The binder, an antibody Fv, covered a largely β-strand surface of the large ribosomal subunit protein bL17 from Acinetobacter baylyi. Hydrophobic side chains lay there among arginines and lysines, beside a helix bearing more positive charge. All structures and outcomes here were predicted by a model, and none was measured.

Target sequence: MRHRNSGVKLGRTSSHRKAMFQNLANSLFEHELIKTTVPKAKELRRVAEPLITLAKNDTVANRRLAFARTRSAATVGKLFTVLGPRYKERNGGYLRVLKAGFRAGDAAPMAYVELVDREVNTSAE

Starting Fv: VH: QVQLVQSGAEVKKPGSSVKVSCKASGGSSDVDNISWVRQAPGQGLEYLGYIIQVIGITNYNEKFKGRVTITADKSTSTAYMELSSLRSEDTAVYYCARTSQTIDDFDDEEMVWGQGTMVTVSS VL: DVVMTQSPLSLPVTLGQPASISCRSSQSLLYFNSNDSLNWFQQRPGQSPRRLIYKGSNRDSGVPDRFSGSGSGTDFTLKISRVEAEDVGVYYCMQDFDLRWTFGQGTKLEIK

The two are predicted to dock like this:
């Protein structure tokens, strides 16, 4: 089993990064489609997908763990009542990361992050 | 092997609209971007816009401000480009092209072009 | 918008000789992993465009080894090491940095 520090340097003292990704995950779960930078989108997958896996089994312990990770009662509610049931039969791959070009000014690479199988408005008008 | 098949040539009067279809066959993916390009006789290539089919996001070249509409029908694997208020300078061959939109597939740079659709605008 | 400028616009070449086409972008096309959002296309008479090069220097599937792309940032070059009769056509550079495509003016390659 690999250590949790393998992907991103988010030690316990990196409270800024932890809070940013909590907020980003909460936004993703609320809106189900967000736009962010490519590095954030890739790390968001590592943060958000385990939360969906956790939500597949609705227990008090799992709700408490999800709250500890998201610090949002609204997100926990949606995770366990909507998202967990939606993805119950899916084994991973709950997020899709799509090219969204580059931000003006600093040319930061941008991405759309969406939850797969979300209810999509089929009209782009 | 994916192919893009476009609708046939059209002759239109000024002020009317044209809607060109682009049907994907051979295992099309709804995560792909469908882009539209035109080429007036003897001229270069000109970008019109795109649609990211899976999320329905579109982007249009500002030059065509409100005249172009790009849509897709996932059930038929068909994208559409509609150009309204046609002028004689809109006479061109219209192409669709398909590219991958998934970031995890940065090295998967497959691109497929349709055969082109001639649109002639004349009175 | 990103402006793409090609030179030359007309390129007469003797069969078997090299050809070189330049493309300049109004802004850097460089992004992560040392890739550039720069593509080269060939359009033979009466045909749809065909991509030759993507990411600045990668040949697309089925493109002969005589085609190569080089450059980075704002300055790019397409080279044909030995021009063949089937290479006649118009060549375009294109940027897709912000998903909104911008083409160069085109370079007409002719056999003299």
């Amino acid at each position: 089993m690999r250590h949790r520090n393998s992907g991103v340097k988010l030690g316990r003292t990196s409270s800024h990064r932890k809070a940013m990704f909590q907020n980003l995950a909460n936004s993703l779960f609320e809106h189900e489609l967000i736009k962010t930078t490519v590095p954030k989108a890739k790390e968001l997958r590592r943060v958000a997908e385990p939360l969906i896996t956790l939500a597949k089994n609705d227990t008090v312990a799992n709700r408490r763990l999800a709250f500890a990770r998201t610090r949002s009662a609204a997100t926990v509610g949606k995770l366990f009542t909507v998202l967990g049931p939606r993805y119950k039969e899916r084994n991973g791959g709950y997020l899709r990361v799509l090219k969204a070009g580059f931000r003006a000014g600093d040319a930061a690479p941008m991405a759309y992050v969406e939850l797969v199988d979300r209810e999509v408005n089929t009209s782009a008008e | 092997q994916v192919q893009l098949v476009q609708s046939g040539a059209e002759v239109k009067k000024p002020g009317s609209s044209v809607k060109v279809s682009c049907k994907a066959s051979g295992g099309s993916s709804d995560v792909d971007n469908i882009s539209w390009v035109r080429q007036a006789p003897g001229q270069g290539l000109e970008y019109l816009g795109y649609i990211i089919q899976v999320i329905g996001i579109t982007n249009y070249n500002e030059k065509f401000k409100g005249r172009v509409t790009i849509t897709a029908d996932k059930s038929t694997s068909t994208a559409y480009m509609e150009l309204s208020s046609l002028r004689s300078e809109d006479t061109a061959v219209y192409y669709c092209a398909r590219t991958s939109q998934t970031i995890d597939d940065f090295d998967d740079e497959e691109m497929v072009w349709g055969q082109g659709t001639m649109v002639t605008v004349s009175s | 918008d990103v402006v793409m400028t090609q030179s030359p616009l007309s390129l007469p070449v003797t069969l078997g000789q090299p050809a070189s086409i330049s493309c300049r972008s109004s802004q850097s096309l460089l992004y992560f992993n040392s890739n550039d959002s720069l593509n080269w296309f060939q359009q033979r008479p009466g045909q749809s465009p065909r991509r030759l090069i993507y990411k600045g220097s990668n040949r697309d599937s089925g493109v002969p080894d005589r085609f190569s792309g080089s450059g980075s940032g704002t300055d790019f070059t397409l080279k044909i090491s030995r021009v063949e009769a089937e290479d006649v056509g118009v060549y375009y550079c294109m940027q897709d940095f912000d998903l909104r495509w911008t083409f160069g003016q085109g370079t007409k390659l002719e056999i003299k």

Numbering runs sequentially along each chain, not by an antibody scheme. Binder residues are marked heavy or light, and all others belong to the target.

## Round 1: both third loops

Heavy Thr102 to Arg (CDR-H3) was paired with light Phe97 to Tyr (CDR-L3). The starting Fv could not be placed reliably, so its contacts were unknown. Predicted recognition of the target improved slightly, and the variant became the baseline, the design on which further replacements were made.

Heavy Arg102 lay against Arg96 and Leu98, and light Tyr97 against Phe102. This packing may have outweighed repulsion between the arginines, though neither replacement was tested alone.

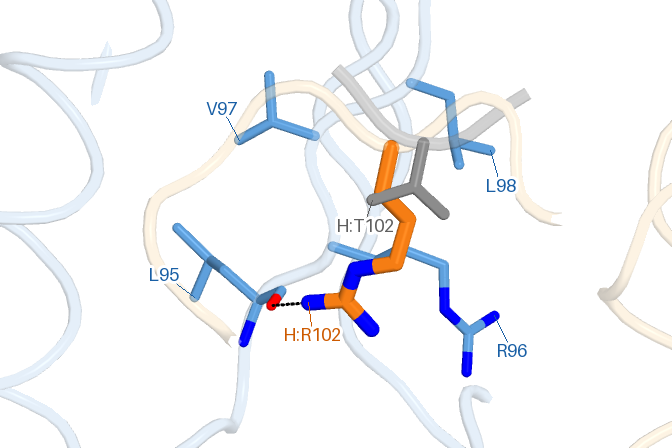
Heavy Thr102 to Arg beside target Arg96 and Leu98, with the old side chain gray, the new one orange and target residues blue. In every panel, a dashed line is a polar contact in that particular model; only those that persist from model to model count as bonds in the text.

## Round 2: CDR-H2, H3 and L3

The replacements were heavy Ile52 to Leu, heavy Arg102 to Tyr, light Tyr97 to Trp and light Leu99 to Gln. The old residues had touched, respectively, Tyr112, the Arg96 and Leu98 pair, Phe102, and Lys99 through Gly101. The set was expected to weaken the complex and was dropped. No dependable binding mode emerged, so contacts could not identify the cause.

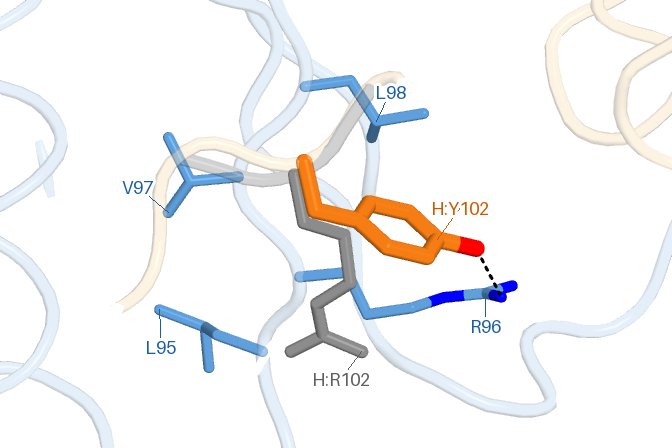
Heavy Arg102 to Tyr beside target Leu95 through Leu98.

## Round 3: heavy 55

Heavy Ile55 to Leu altered a CDR-H2 residue resting on Leu33 and Tyr112. Taken alone, it was predicted to bind about as tightly as the baseline, which stayed. The leucine kept only Leu33, while heavy Asp30 gained a salt bridge to Arg118 but approached the like-charged Glu114. These shifts may have cancelled.

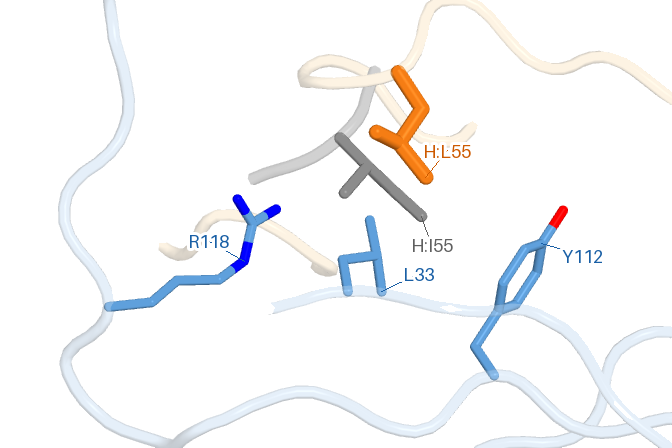
Heavy Ile55 to Leu with target Leu33, Tyr112 and Arg118.

## Round 4: CDR-H2, H3 and L1

Heavy Ile52 to Tyr and heavy Ile103 to Phe accompanied light Tyr31 to Val and light Asn33 to Asp. Heavy Ile103 had nestled among Val38, Val97, Leu98 and Lys99, bonding backbone to backbone with Val97. Heavy Ile52 had met Tyr112, light Tyr31 had met Lys99, and light Asn33 had grazed Lys42.

The modelled grip was looser, and the baseline stood. The variant could not be docked with confidence. Phenylalanine may have crowded the isoleucine's niche, but any of the replacements could have contributed.

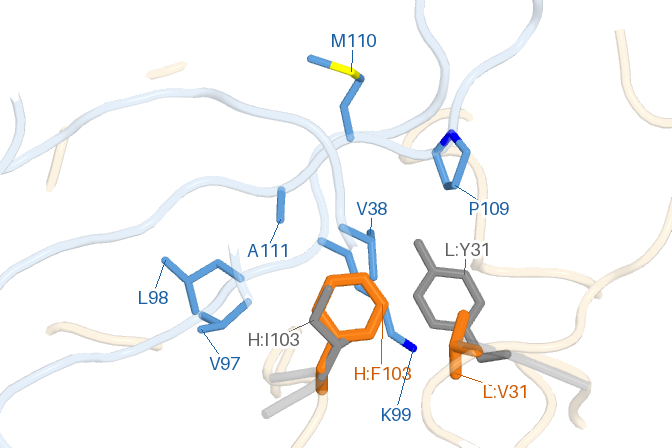
Heavy Ile103 to Phe and light Tyr31 to Val near target Val38, Val97, Leu98 and Lys99.

## Round 5: heavy 31 and 55

Heavy Val31 to Ile, at a CDR-H1 position brushing Arg96, was combined with heavy Ile55 to Leu, at the contact with Leu33 and Tyr112. Computed affinity was similar to that of the baseline, and neither was kept. The placement became uncertain, leaving no contacts to interpret.

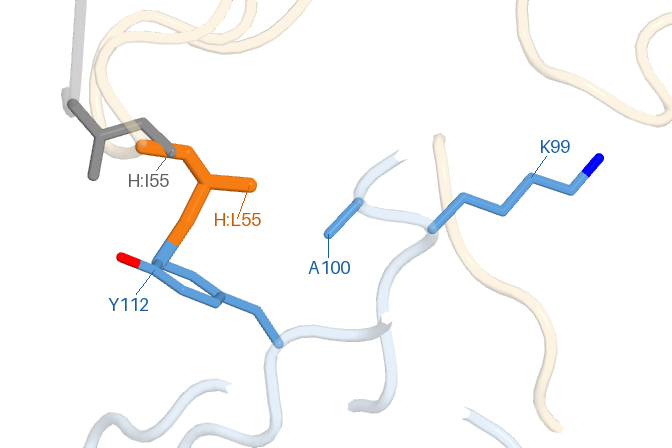
Heavy Ile55 to Leu near target Lys99, Ala100 and Tyr112, with the old binder laid onto the new pose.

## Round 6: CDR-H1, H3 and L3

Heavy Val31 to Ile returned with heavy Thr99 to Met, heavy Asp108 to Glu and light Asp98 to Asn. Light Asp98 had leaned on Phe102, heavy Val31 had skimmed Arg96, and the others had no lasting contact. With these introduced, the Fv became a tighter predicted binder and the new baseline.

None of the new heavy residues touched the target steadily, and light Asn98 only brushed Phe102. Heavy Val54 gained a backbone hydrogen bond to Arg118, while heavy Ile52 left Tyr112 and heavy Ile103 left Leu98. These contacts did not readily explain the gain.

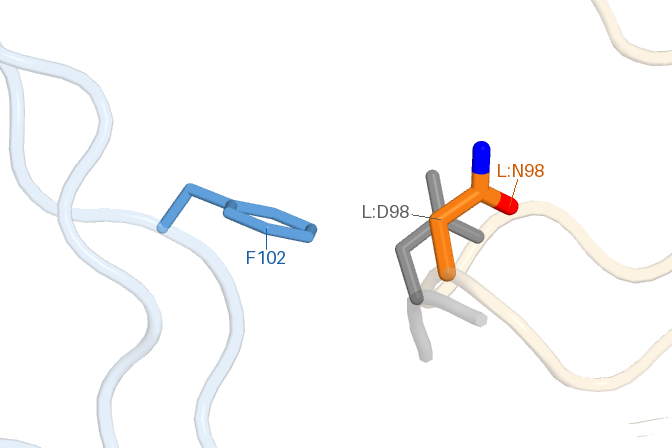
Light Asp98 to Asn beside target Phe102.

## Round 7: heavy 101 and light 32

Heavy Gln101 to Ile came with light Phe32 to Val. The glutamine had paired its backbone with that of Lys99, and the phenylalanine had covered Val38 and Pro39. Modelled recognition improved over the baseline, and both were carried forward.

Heavy Ile101 kept the backbone bond and added packing against Leu98, which heavy Ile103 also regained. Light Val32 sat on Val38 and Pro109. A hydrophobic, β-branched residue plausibly suited strand pairing beside a leucine, although the credit could not be divided.

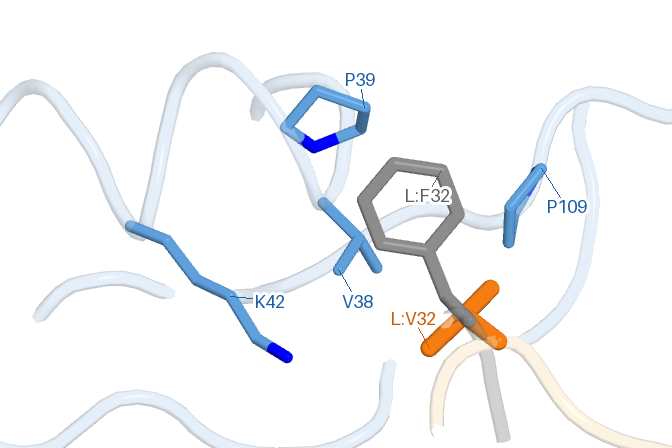
Light Phe32 to Val among target Val38, Pro39, Lys42 and Pro109.

## Round 8: heavy 53

Heavy Gln53 to Glu added charge at a CDR-H2 position without a steady partner. It was expected to leave the complex about as stable, and was not adopted. The glutamate found no partner either, which probably explained the indifference.

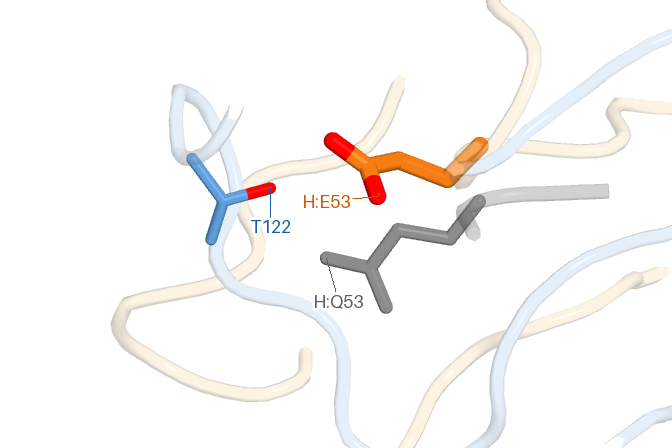
Heavy Gln53 to Glu with target Thr122.

## Round 9: heavy 58

Heavy Thr58 to Ile changed another CDR-H2 residue lacking persistent contact. By itself, it was predicted to bind about as tightly as the baseline, and was set aside. The isoleucine reached Glu125, the target's charged terminal residue, probably a poor anchor for a hydrophobic group.

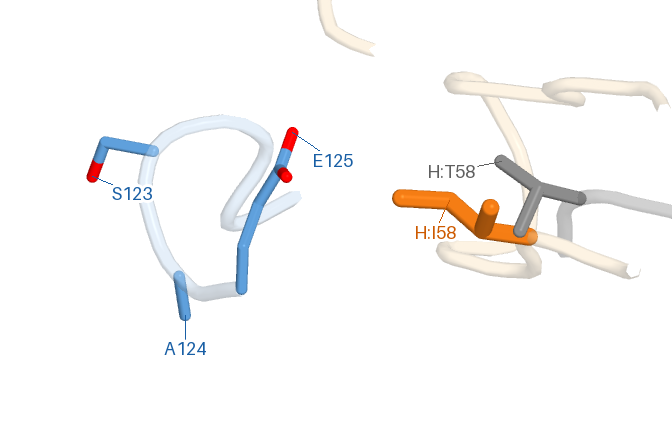
Heavy Thr58 to Ile near target Ser123, Ala124 and Glu125.

## Round 10: heavy 104

Heavy Asp104 to Phe replaced a CDR-H3 residue that had formed a salt bridge with Arg45 and a hydrogen bond to the Val97 backbone. The computed grip was tighter than before, making this the baseline.

The ring settled against Val38, Lys42 and Val97, and heavy Asp105 took over the bridge to Arg45. Covering nonpolar surface between helix and strand probably repaid the lost polar bonds.

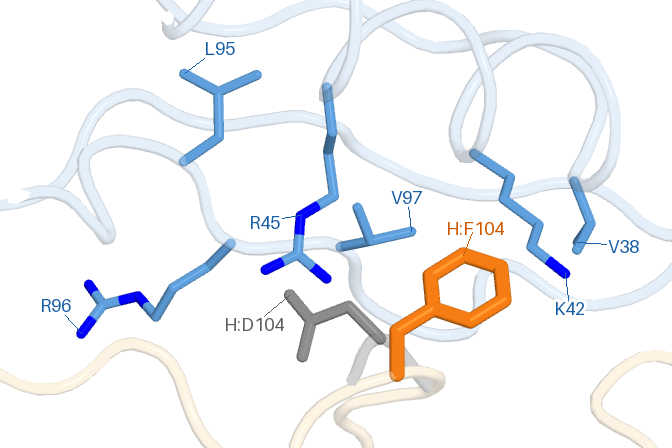
Heavy Asp104 to Phe among target Val38, Lys42, Arg45 and Val97.

## Round 11: heavy 104 and light 32

Heavy Phe104 to Asp withdrew the ring from Val38, Lys42 and Val97, while light Val32 to Leu enlarged a residue touching Val38 and Pro109. Predicted affinity was similar, so the baseline remained.

The aspartate recovered its earlier bonds, the leucine kept the valine's partners, and heavy Phe106 met Arg45. Given round 10, the leucine may have offset the ring's loss, though the contacts did not show how.

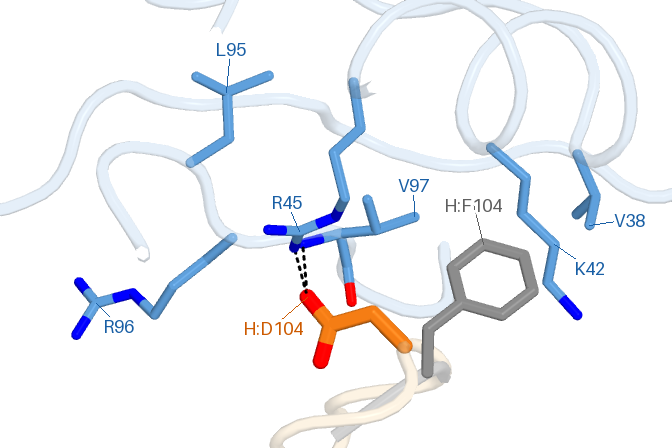
Heavy Phe104 to Asp among target Val38, Lys42, Arg45 and Val97.

## Round 12: heavy 101 and 102

Heavy Ile101 to Val was joined by heavy Arg102 to Tyr. Both old residues had touched Leu98, the isoleucine also bonding to the Lys99 backbone and the arginine adjoining Arg96. Once these were introduced, the modelled binder was neither tighter nor weaker, and the baseline held.

Valine preserved the isoleucine's contacts, and tyrosine kept the packing while hydrogen bonding to Arg96. Relief of repulsion may have been balanced by the loss of light Asp96's salt bridge to Lys99.

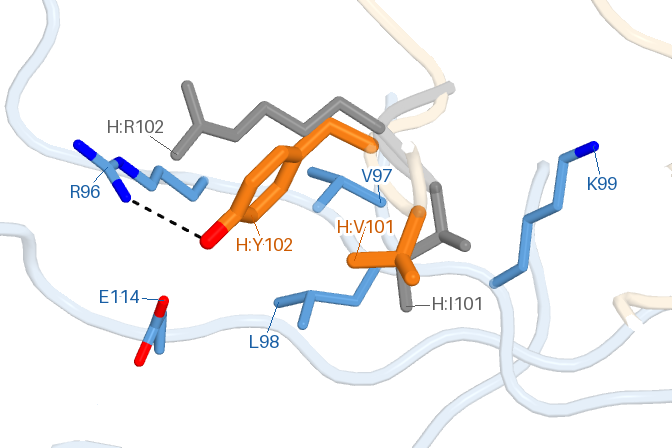
Heavy Arg102 to Tyr and heavy Ile101 to Val along target Arg96 through Lys99.

## Round 13: heavy 30 and 104

Heavy Asp30 to Trp replaced a salt-bridge partner of Arg96, and heavy Phe104 to Tyr added a hydroxyl to the ring contacting Val38, Lys42 and Val97. Predicted recognition roughly equalled that of the baseline, which was retained.

The tryptophan made no stable contact, but heavy Asp32 bridged to Arg96, perhaps compensating. The tyrosine kept Val38 and Lys42, left Val97 and made a backbone hydrogen bond to Arg45.

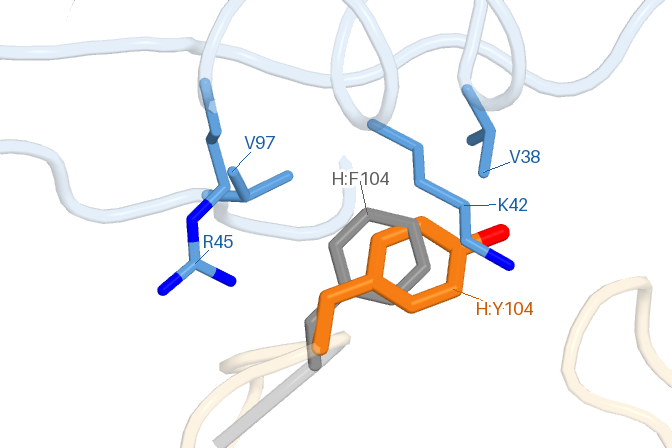
Heavy Phe104 to Tyr with target Val38, Lys42, Arg45 and Val97.

## Round 14: heavy 104

Heavy Phe104 to Tyr was next made alone, at the same contact with Val38, Lys42 and Val97. It was expected to weaken the complex and was discarded.

Tyrosine kept those partners and reached Arg45, but the bridges from heavy Asp105 to Arg45 and light Asp96 to Lys99 disappeared, and heavy Arg102 left Leu98. The hydroxyl may have unsettled neighbouring contacts, though round 13 suggested that its cost depended on context.

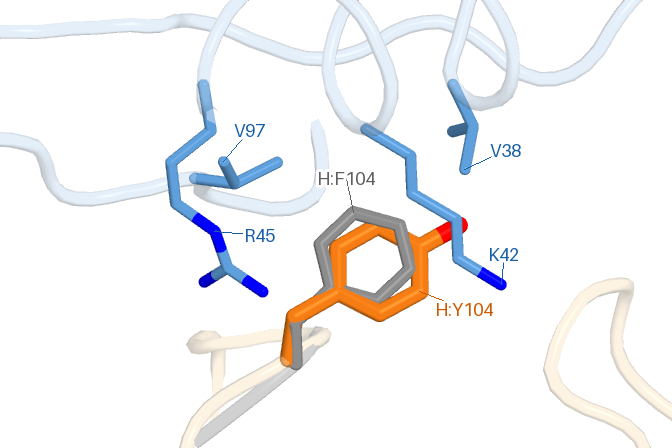
Heavy Phe104 to Tyr beside target Val38, Lys42, Arg45 and Val97.

## Round 15: heavy 105

Heavy Asp105 to Lys reversed the charge of the residue bridging to Arg45. On its own, it was predicted to bind about as tightly as the baseline, and was not kept. The lysine had no regular contact, while heavy Asp32 gained a bridge to Arg96. Either that compensated or the Arg45 bridge contributed little.

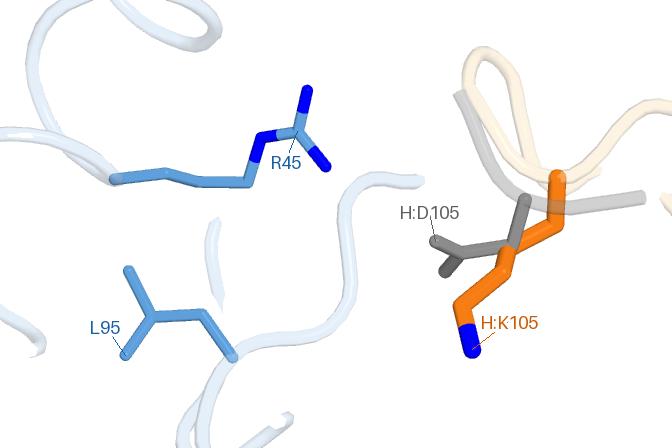
Heavy Asp105 to Lys near target Arg45 and Leu95.

## The resulting design

The best design was that of round 10, carrying the replacements from rounds 1, 6, 7 and 10. It was predicted to be far better than the start, with moderate confidence in its interface.

Final Fv: VH: QVQLVQSGAEVKKPGSSVKVSCKASGGSSDIDNISWVRQAPGQGLEYLGYIIQVIGITNYNEKFKGRVTITADKSTSTAYMELSSLRSEDTAVYYCARMSIRIFDFDEEEMVWGQGTMVTVSS VL: DVVMTQSPLSLPVTLGQPASISCRSSQSLLYVNSNDSLNWFQQRPGQSPRRLIYKGSNRDSGVPDRFSGSGSGTDFTLKISRVEAEDVGVYYCMQDYNLRWTFGQGTKLEIK

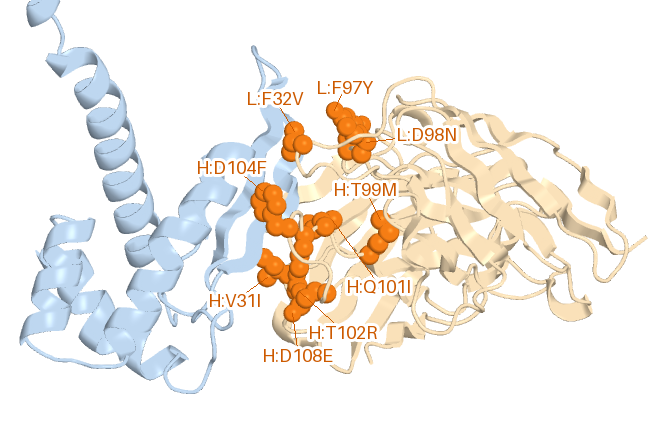
The final complex, with the target pale blue, the binder pale orange and side chains differing from the start as orange spheres.

The predictions favored a CDR-H3 that paired its backbone with target Val97 and Lys99 and covered the adjacent nonpolar surface. That meant β-branched hydrophobic residues at heavy 101 and 103, and phenylalanine at heavy 104, the only gain traced to a single replacement. Heavy 102 accommodated arginine or, in one combination, tyrosine across Arg96 and Leu98.

Around this core, the favored design placed aliphatic residues at heavy 55 against Leu33 and at light 32 against Val38 and Pro109. Light Tyr97 and light Asn98 met Phe102, while light Tyr31, light Asp96 and light Leu99 surrounded Lys99.

Individual salt bridges appeared exchangeable despite the basic surface, and replacements at heavy 53 and 58 offered no benefit. The predictions argued against tyrosine alone at heavy 104, and against changing several packed residues at once while introducing bulkier rings.